How does a protein grip a surface where greasy side chains lie beside charged ones? That was the problem posed by this site on the sulfur carrier protein ThiS from Gemmatimonadota, where strands and loops mix valines, an isoleucine and a phenylalanine with glutamates and arginine. Covering hydrophobic groups usually pays, whereas covering a charge without giving it a partner usually costs.

The target sequence: MSGDKAQDPGTGVEERGDGTGDGDGNEVLLRVNGQDRRIPAGTTVAGLLASLELVPGMVVVERNREIVDRSRYVEVELEPGDVLELVHFVGGG

Our starting binder, a nanobody of 115 residues: EVQLVESGGGLVQAGESLRLSCAASGSISSAALAGWYRQPPGKQREGVAAILGNGEIIYAESVKGRFAISKANAKNTVYLQMNSLRPEDTAVYYCKVFIRGQEYWGQGTQVTVSS

The predicted pose of the binder on its target:
Amino acid sequence: MSGDKAQDPGTGVEERGDGTGDGDGNEVLLRVNGQDRRIPAGTTVAGLLASLELVPGMVVVERNREIVDRSRYVEVELEPGDVLELVHFVGGG
Amino acid sequence: EVQLVESGGGLVQAGESLRLSCAASGSISSAALAGWYRQPPGKQREGVAAILGNGEIIYAESVKGRFAISKANAKNTVYLQMNSLRPEDTAVYYCKVFIRGQEYWGQGTQVTVSS
């Protein structure tokens, strides 16, 4: 197998934009699969999955060491400091 | 560091049953997910069945009613009972455990279902 995984991003995703700081107080900081992530306050689990382009039926969400019922993804609002583990499970066929 | 070792695979005839076991080298009682995935020939790995940390069990639609997953925490073992096997169930079956943000996979066990 000679596949080369030299896909080095080389560029960090840095939001060093000027003039965008006024809205930052309306975001919450999460830890998602071990990485820090900012998202608008009031965002639900479903909203987070949509922002990550993930299909809710294919992802299991553990929030703060408790599984979120998949029927409640649209109801559960994320809070500052939430620790999320997103685990892919793709069923079917 | 958790190691997973699958066993119980083999060659069977369509309609027969097989039971897979996945022995973990450490405790799996706190796993957010303990389950089985499979990779059919020439296809991507797909989820088959899982037990979640809250006790919820999920199955791929194609196996509902035929497969049953269980977990014996005292033995650090996850089981997959596979009944009414079909040729399309042929795949390498992998055990997966997700604990504290870390994903652990077994080496896989081959299941081949002949018609």

Residues are numbered sequentially along each chain, not by an antibody scheme. Every structure and binding effect here was computed, and none was measured. A script chose the edits, applying each to the best design so far, which we will call the parent sequence.

## Position 32, alanine to threonine

We began with A32T in CDR1, and predicted binding improved greatly. Alanine had simply rested against target Glu62. Threonine kept that contact, hydrogen-bonded to the glutamate and reached target Val87, so its hydroxyl and methyl plausibly suited this meeting of polar and greasy surfaces. Elsewhere, binder Glu46 settled against target Gly92, and the backbone of binder Gly101 hydrogen-bonded to target Glu85. This design became the parent sequence.

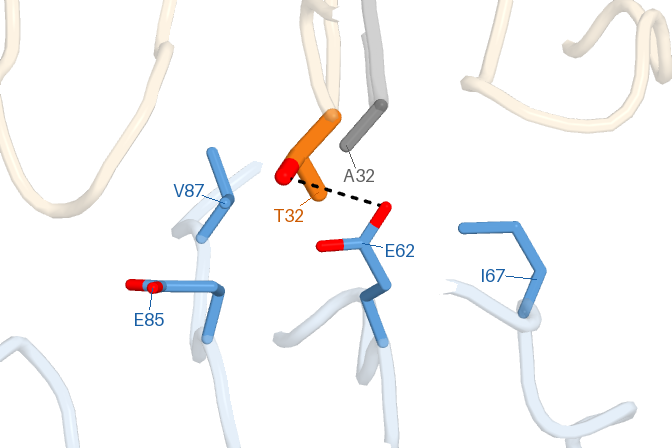
A32T near target Glu62 and Val87, with the old side chain gray, the new one orange and target residues blue. Dashes in these pictures mark polar contacts in a single prediction; the text counts only contacts that most of the models share.

## Position 33, leucine to tryptophan

With L33W, next door in CDR1, the modelled interface deteriorated sharply. Leucine had nestled against target Val87 and Phe89. With tryptophan, the binder could not be placed reliably, so there were no new contacts to interpret. The double ring may have been too bulky.

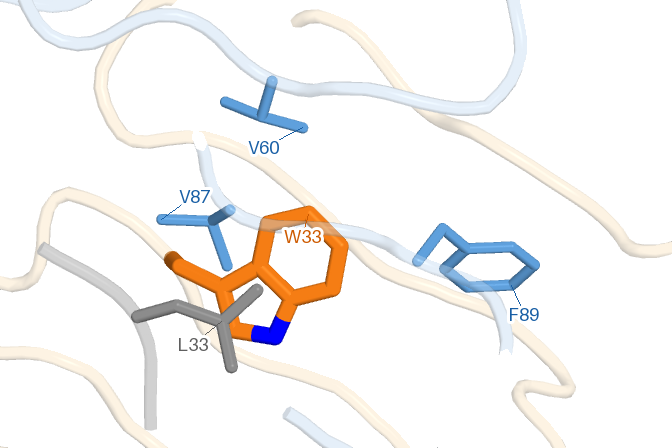
L33W beside target Val60, Val87 and Phe89.

## Position 98, phenylalanine to methionine

F98M, in CDR3, greatly reduced predicted binding. The phenylalanine had lain across target Glu85 and Val87, and without it no trustworthy arrangement emerged. Methionine is also hydrophobic, but its flexible chain was probably a poor substitute for a broad, rigid ring.

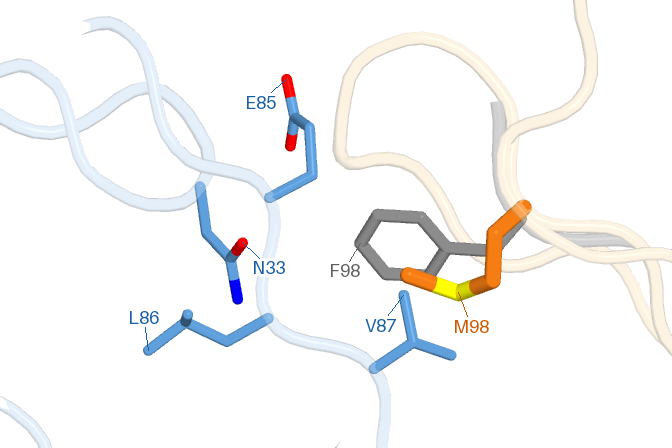
F98M, laid onto the earlier design's pose, near target Glu85 and Val87.

## Position 101, glycine to phenylalanine

The G101F design was inferior by the score. This CDR3 residue kept its backbone hydrogen bond to target Glu85, and the new ring touched target Asn33, Gly34, Val83 and Glu85. Binder Thr32 also gained a hydrogen bond to Glu85, while binder Glu46 left target Gly92. More contact did not help, perhaps because the loop needed glycine's backbone freedom.

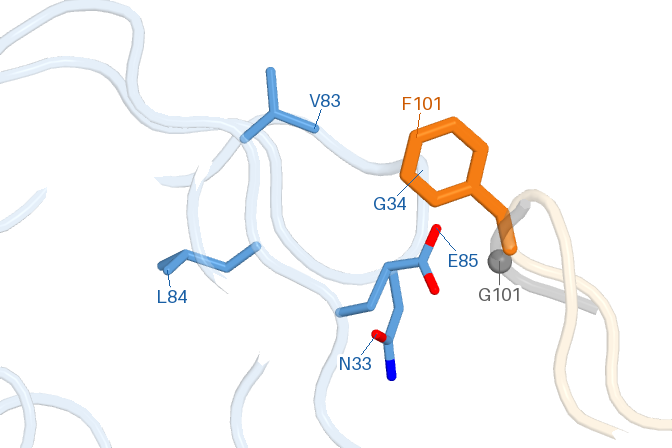
G101F among target Asn33, Gly34, Val83 and Glu85.

## Position 59, tyrosine to glycine

Y59G, in CDR2, improved the modelled interface and gave us a new parent sequence. Tyrosine had made no lasting contact with the target, and glycine only grazed target Phe89. The contacts did not explain the gain.

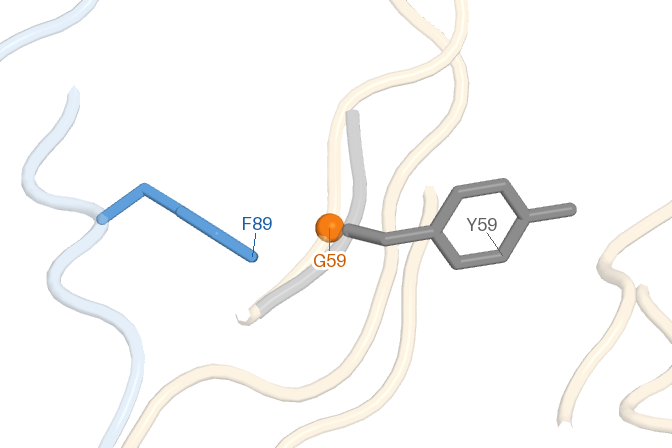
Y59G near target Phe89, with the old binder laid onto the new pose.

## Position 32, threonine to alanine

Predicted binding was much reduced by T32A, which restored the original residue. The hydrogen bond to target Glu62 and the packing on Val87 disappeared, leaving alanine just brushing target Glu62 and Ile67. Threonine's advantage therefore held in the presence of binder Gly59 too.

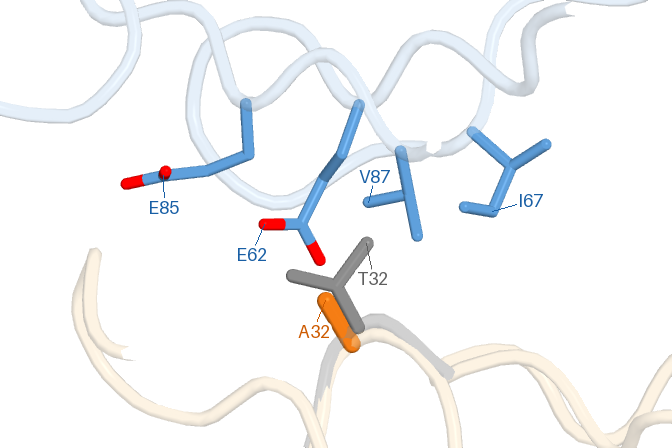
T32A near target Glu62, Ile67 and Val87.

## Position 98, phenylalanine to leucine

F98L was far inferior by the score. Leucine still touched target Val87 but gave up Glu85, and the binder shifted. Its Thr32 and Leu33 both left Val87, and Leu33 also left target Phe89. Binder Asn54 gained a hydrogen bond to target Asp69, while binder Glu56 met target Arg70 but came close to the like charge of Asp69. The ring had apparently helped hold the neighboring contacts in register.

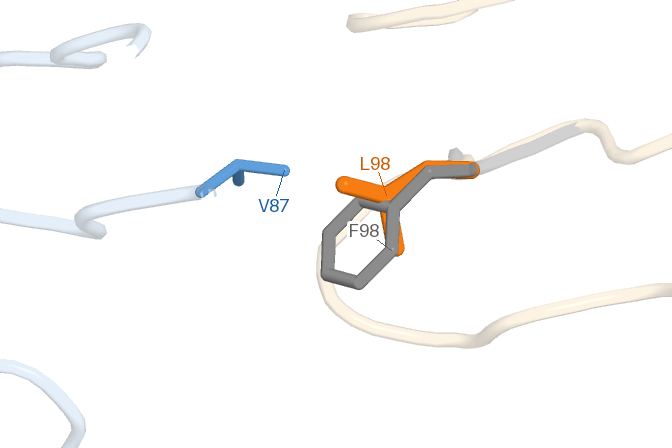
F98L beside target Val87, with the old binder laid onto the new pose.

## Position 100, arginine to lysine

After R100K in CDR3, predicted binding was essentially unchanged, and the parent sequence stayed. Both residues merely skimmed target Glu85. The positive charge was retained, so this design said nothing about whether the charge itself mattered.

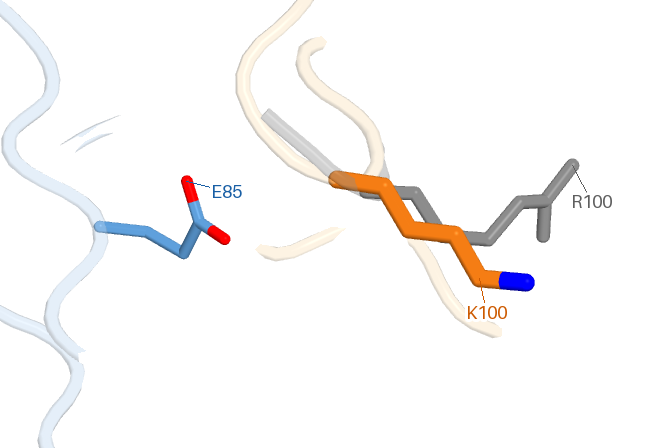
R100K near target Glu85.

## Position 96, lysine to valine

The modelled interface deteriorated with K96V, at the base of CDR3. Lysine had hydrogen-bonded to the backbone of target His88. Valine, short and without a side-chain donor, made no persistent contact, and losing that bond was the likely cost.

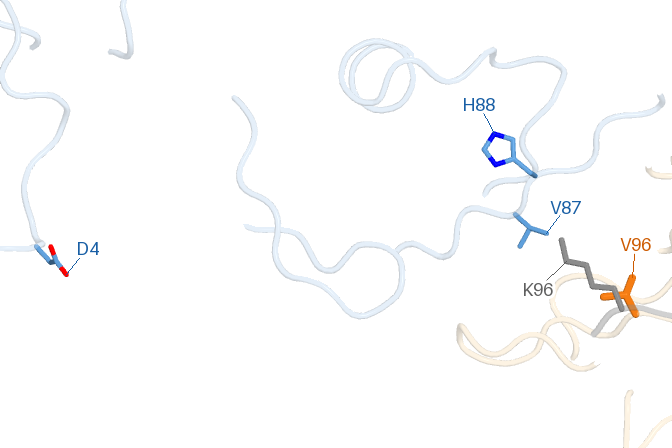
K96V near target Val87 and His88.

## Position 98, phenylalanine to histidine

F98H reduced predicted binding, though less severely than methionine or leucine had. Histidine held on to target Val87 but not Glu85, and binder Leu33 lost target Phe89. A flat ring may have preserved part of the fit, but this smaller, more polar one did not match phenylalanine.

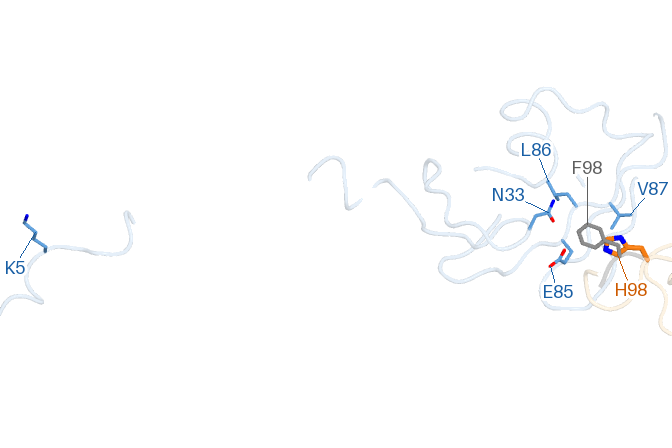
F98H near target Glu85 and Val87.

## Position 96, lysine to threonine

K96T also proved inferior by the score. As with valine, the bond to the backbone of target His88 vanished and nothing stable replaced it. Threonine can donate a hydrogen bond, so polarity alone seemed insufficient, and lysine's reach or charge probably mattered.

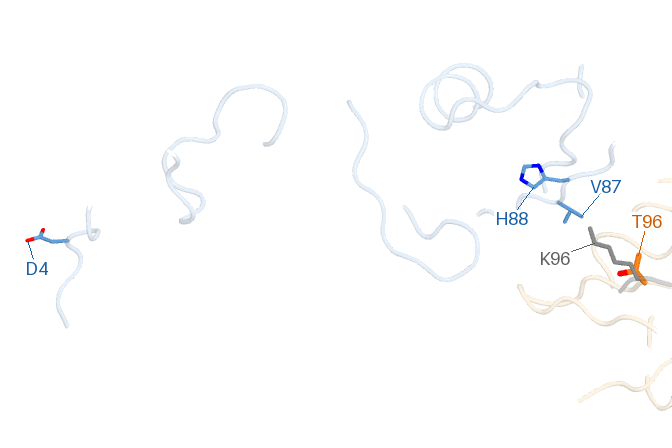
K96T near target Val87 and His88.

## Position 33, leucine to tyrosine

For L33Y, predicted binding was drastically reduced. Leucine's fit against target Val87 and Phe89 gave way to a complex too uncertain to interpret. Together with the tryptophan design, this suggested a space suited to a compact aliphatic group, with little room for a large aromatic one.

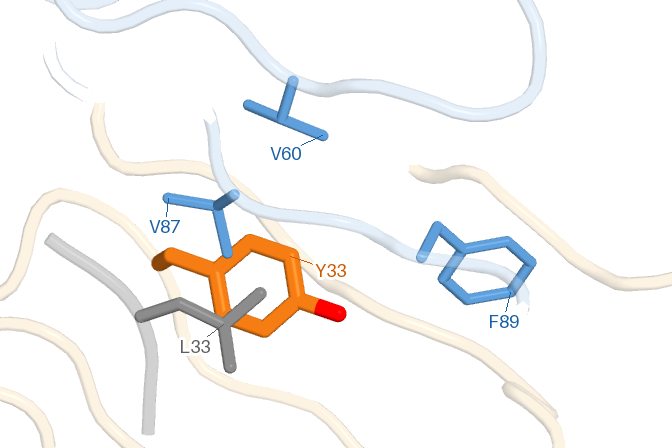
L33Y beside target Val60, Val87 and Phe89.

## Position 53, glycine to arginine

G53R, in CDR2, was superior by the score and became the parent sequence. Glycine had made only glancing contact with target Ile67. Arginine lay along target Glu62 and Arg65 and formed a salt bridge with Glu62. That glutamate now had a charged partner as well as the hydroxyl of binder Thr32, which plausibly outweighed any repulsion from Arg65.

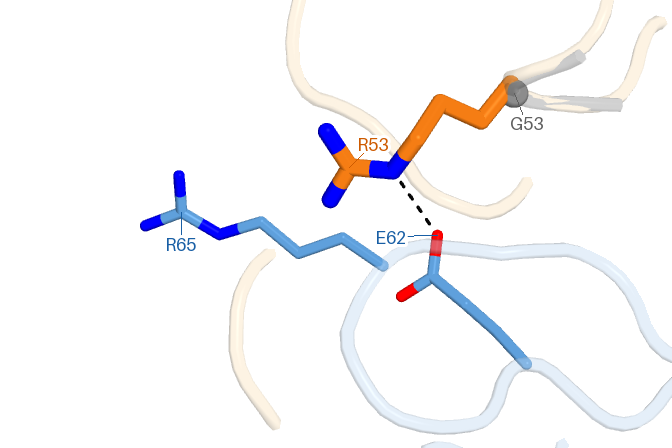
G53R beside target Glu62 and Arg65.

## Position 29, serine to alanine

S29A left predicted binding about the same, and it was not carried forward. Neither residue at this CDR1 position engaged the target consistently, so the hydroxyl appeared dispensable.

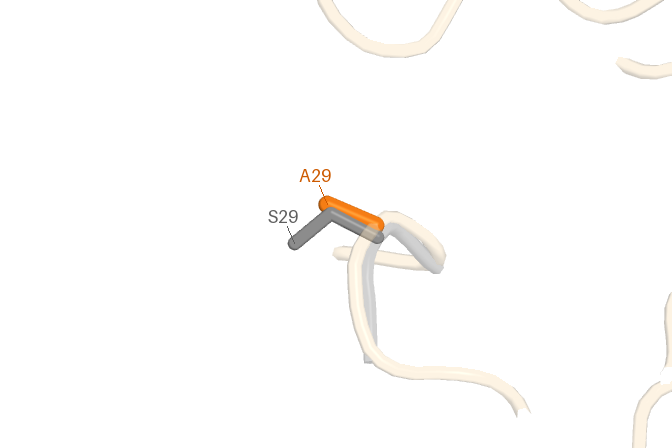
S29A, with the old binder laid onto the new pose and no target residue close enough to draw.

## Position 103, glutamate to aspartate

With E103D in CDR3, the modelled interface held roughly level, and we kept the parent sequence. The edit shortened an acidic side chain that had no regular partner on the target before or after.

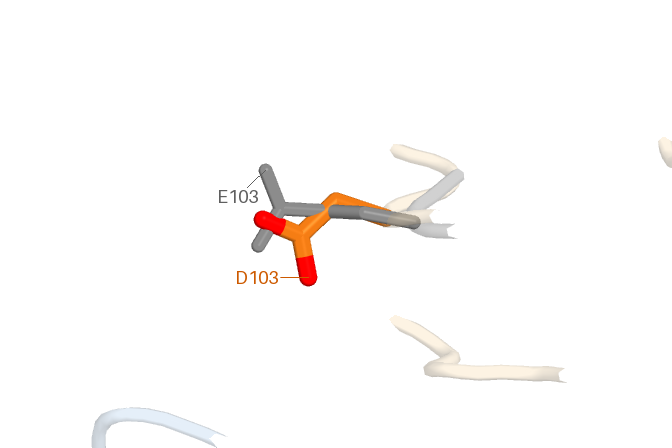
E103D, with no target residue close enough to draw.

## Position 50, alanine to isoleucine

A50I, in CDR2, made the modelled interface deteriorate severely. Isoleucine touched target Phe89 just as alanine had, but packing was lost elsewhere: binder Thr32 on target Val87, binder Glu46 on target Gly92, and binder Arg53 on target Glu62. The extra bulk probably acted as a wedge between the proteins.

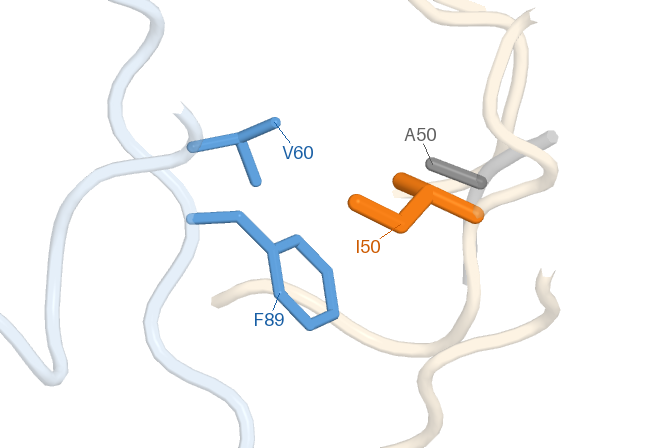
A50I beside target Val60 and Phe89.

## Position 53, arginine to tyrosine

Predicted binding was heavily reduced by R53Y. The salt bridge to target Glu62 disappeared and the binder moved. Tyrosine lay against target Val60, Ile67, Asp69 and Arg70, hydrogen-bonding to Asp69 and the Arg70 backbone. Binder Thr32 picked up target Val60 and Ile67, and binder Glu56 formed a salt bridge with Arg70. However, binder Leu52 and Asn54 left Ile67, and binder Ala60 left target Gly91. The new contacts apparently could not repay those losses.

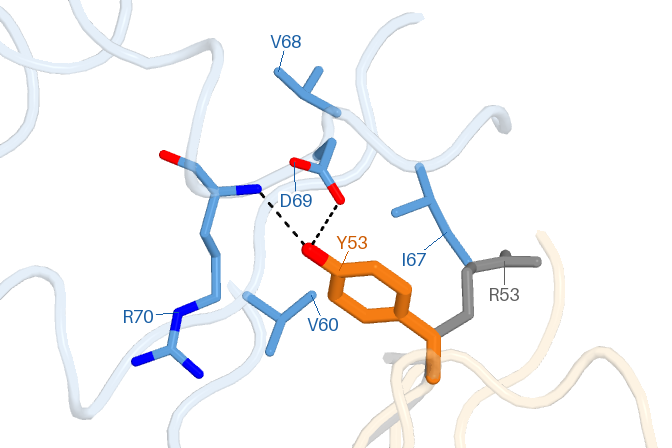
R53Y among target Val60, Ile67, Asp69 and Arg70, with the old binder laid onto the new pose.

## Position 32, threonine to tyrosine

The T32Y design was markedly inferior by the score. Threonine had by then sat among target Glu62, Glu85 and Val87, hydrogen-bonded to Glu62. Tyrosine yielded no dependable docking. It too carries a hydroxyl, but on a long ring that probably could not fit here.

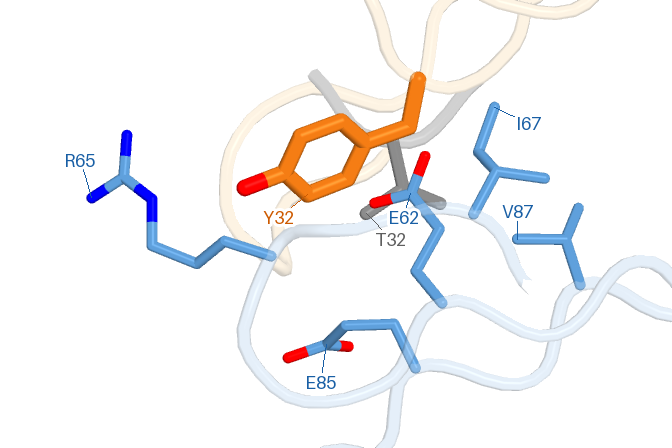
T32Y near target Glu62, Glu85 and Val87.

## Position 50, alanine to leucine

A50L caused a large deterioration in the modelled interface. Leucine kept the contact with target Phe89, yet binder Thr32, Glu46 and Arg53 lost the same packing as with isoleucine. Two differently branched side chains gave the same result, which pointed to size as the problem.

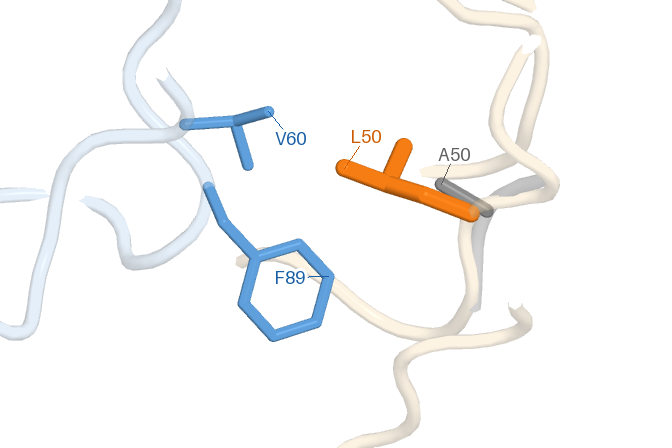
A50L beside target Val60 and Phe89, with the old binder laid onto the new pose.

## What the target wants

The best design overall carried A32T/G53R/Y59G. Its predicted binding was greatly improved over the start, although the modelled interface was only moderately confident.

Its sequence: EVQLVESGGGLVQAGESLRLSCAASGSISSATLAGWYRQPPGKQREGVAAILRNGEIIGAESVKGRFAISKANAKNTVYLQMNSLRPEDTAVYYCKVFIRGQEYWGQGTQVTVSS

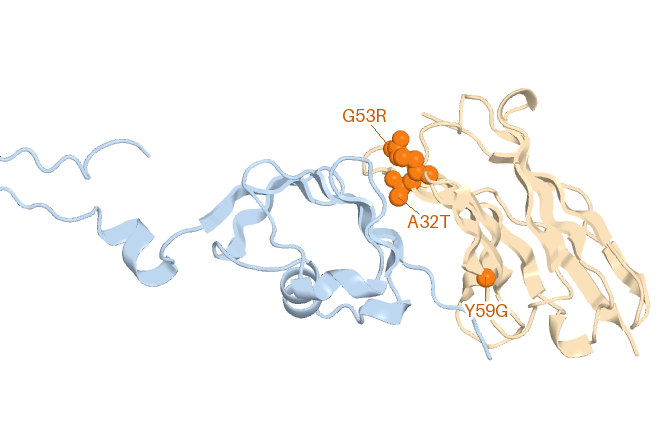
The whole final complex, with the target pale blue, the binder pale orange and side chains that differ from the start as orange spheres.

The predictions favored a closely fitted hydrophobic center on target Val87 and Phe89: on the binder, a compact leucine at 33, a phenylalanine ring at 98 and a small alanine at 50. At target Glu62 they favored polar partners of the right length, the short hydroxyl-bearing threonine at binder position 32 and the long, positive arginine at 53. They also preferred lysine at 96, although its bond to target His88 was not among the final model's steady contacts, and glycine at 59 and 101, for less clear reasons.

Other binder residues supported the interface but were never varied. Tyr37 and Gly47 hydrogen-bonded to the target backbone at His88 and Val90, Leu52 covered target Val60 and Ile67, and Ile58 lay against target Phe89. Conservative edits at binder positions 29, 100 and 103 made little difference.

The predictions argued against large aromatics at binder positions 32, 33, 53 and 101, extra bulk at 50, short side chains at 96 and each replacement tried for Phe98. Above all, they favored adding a partner for target Glu62 while leaving the packing around Val87 and Phe89 intact.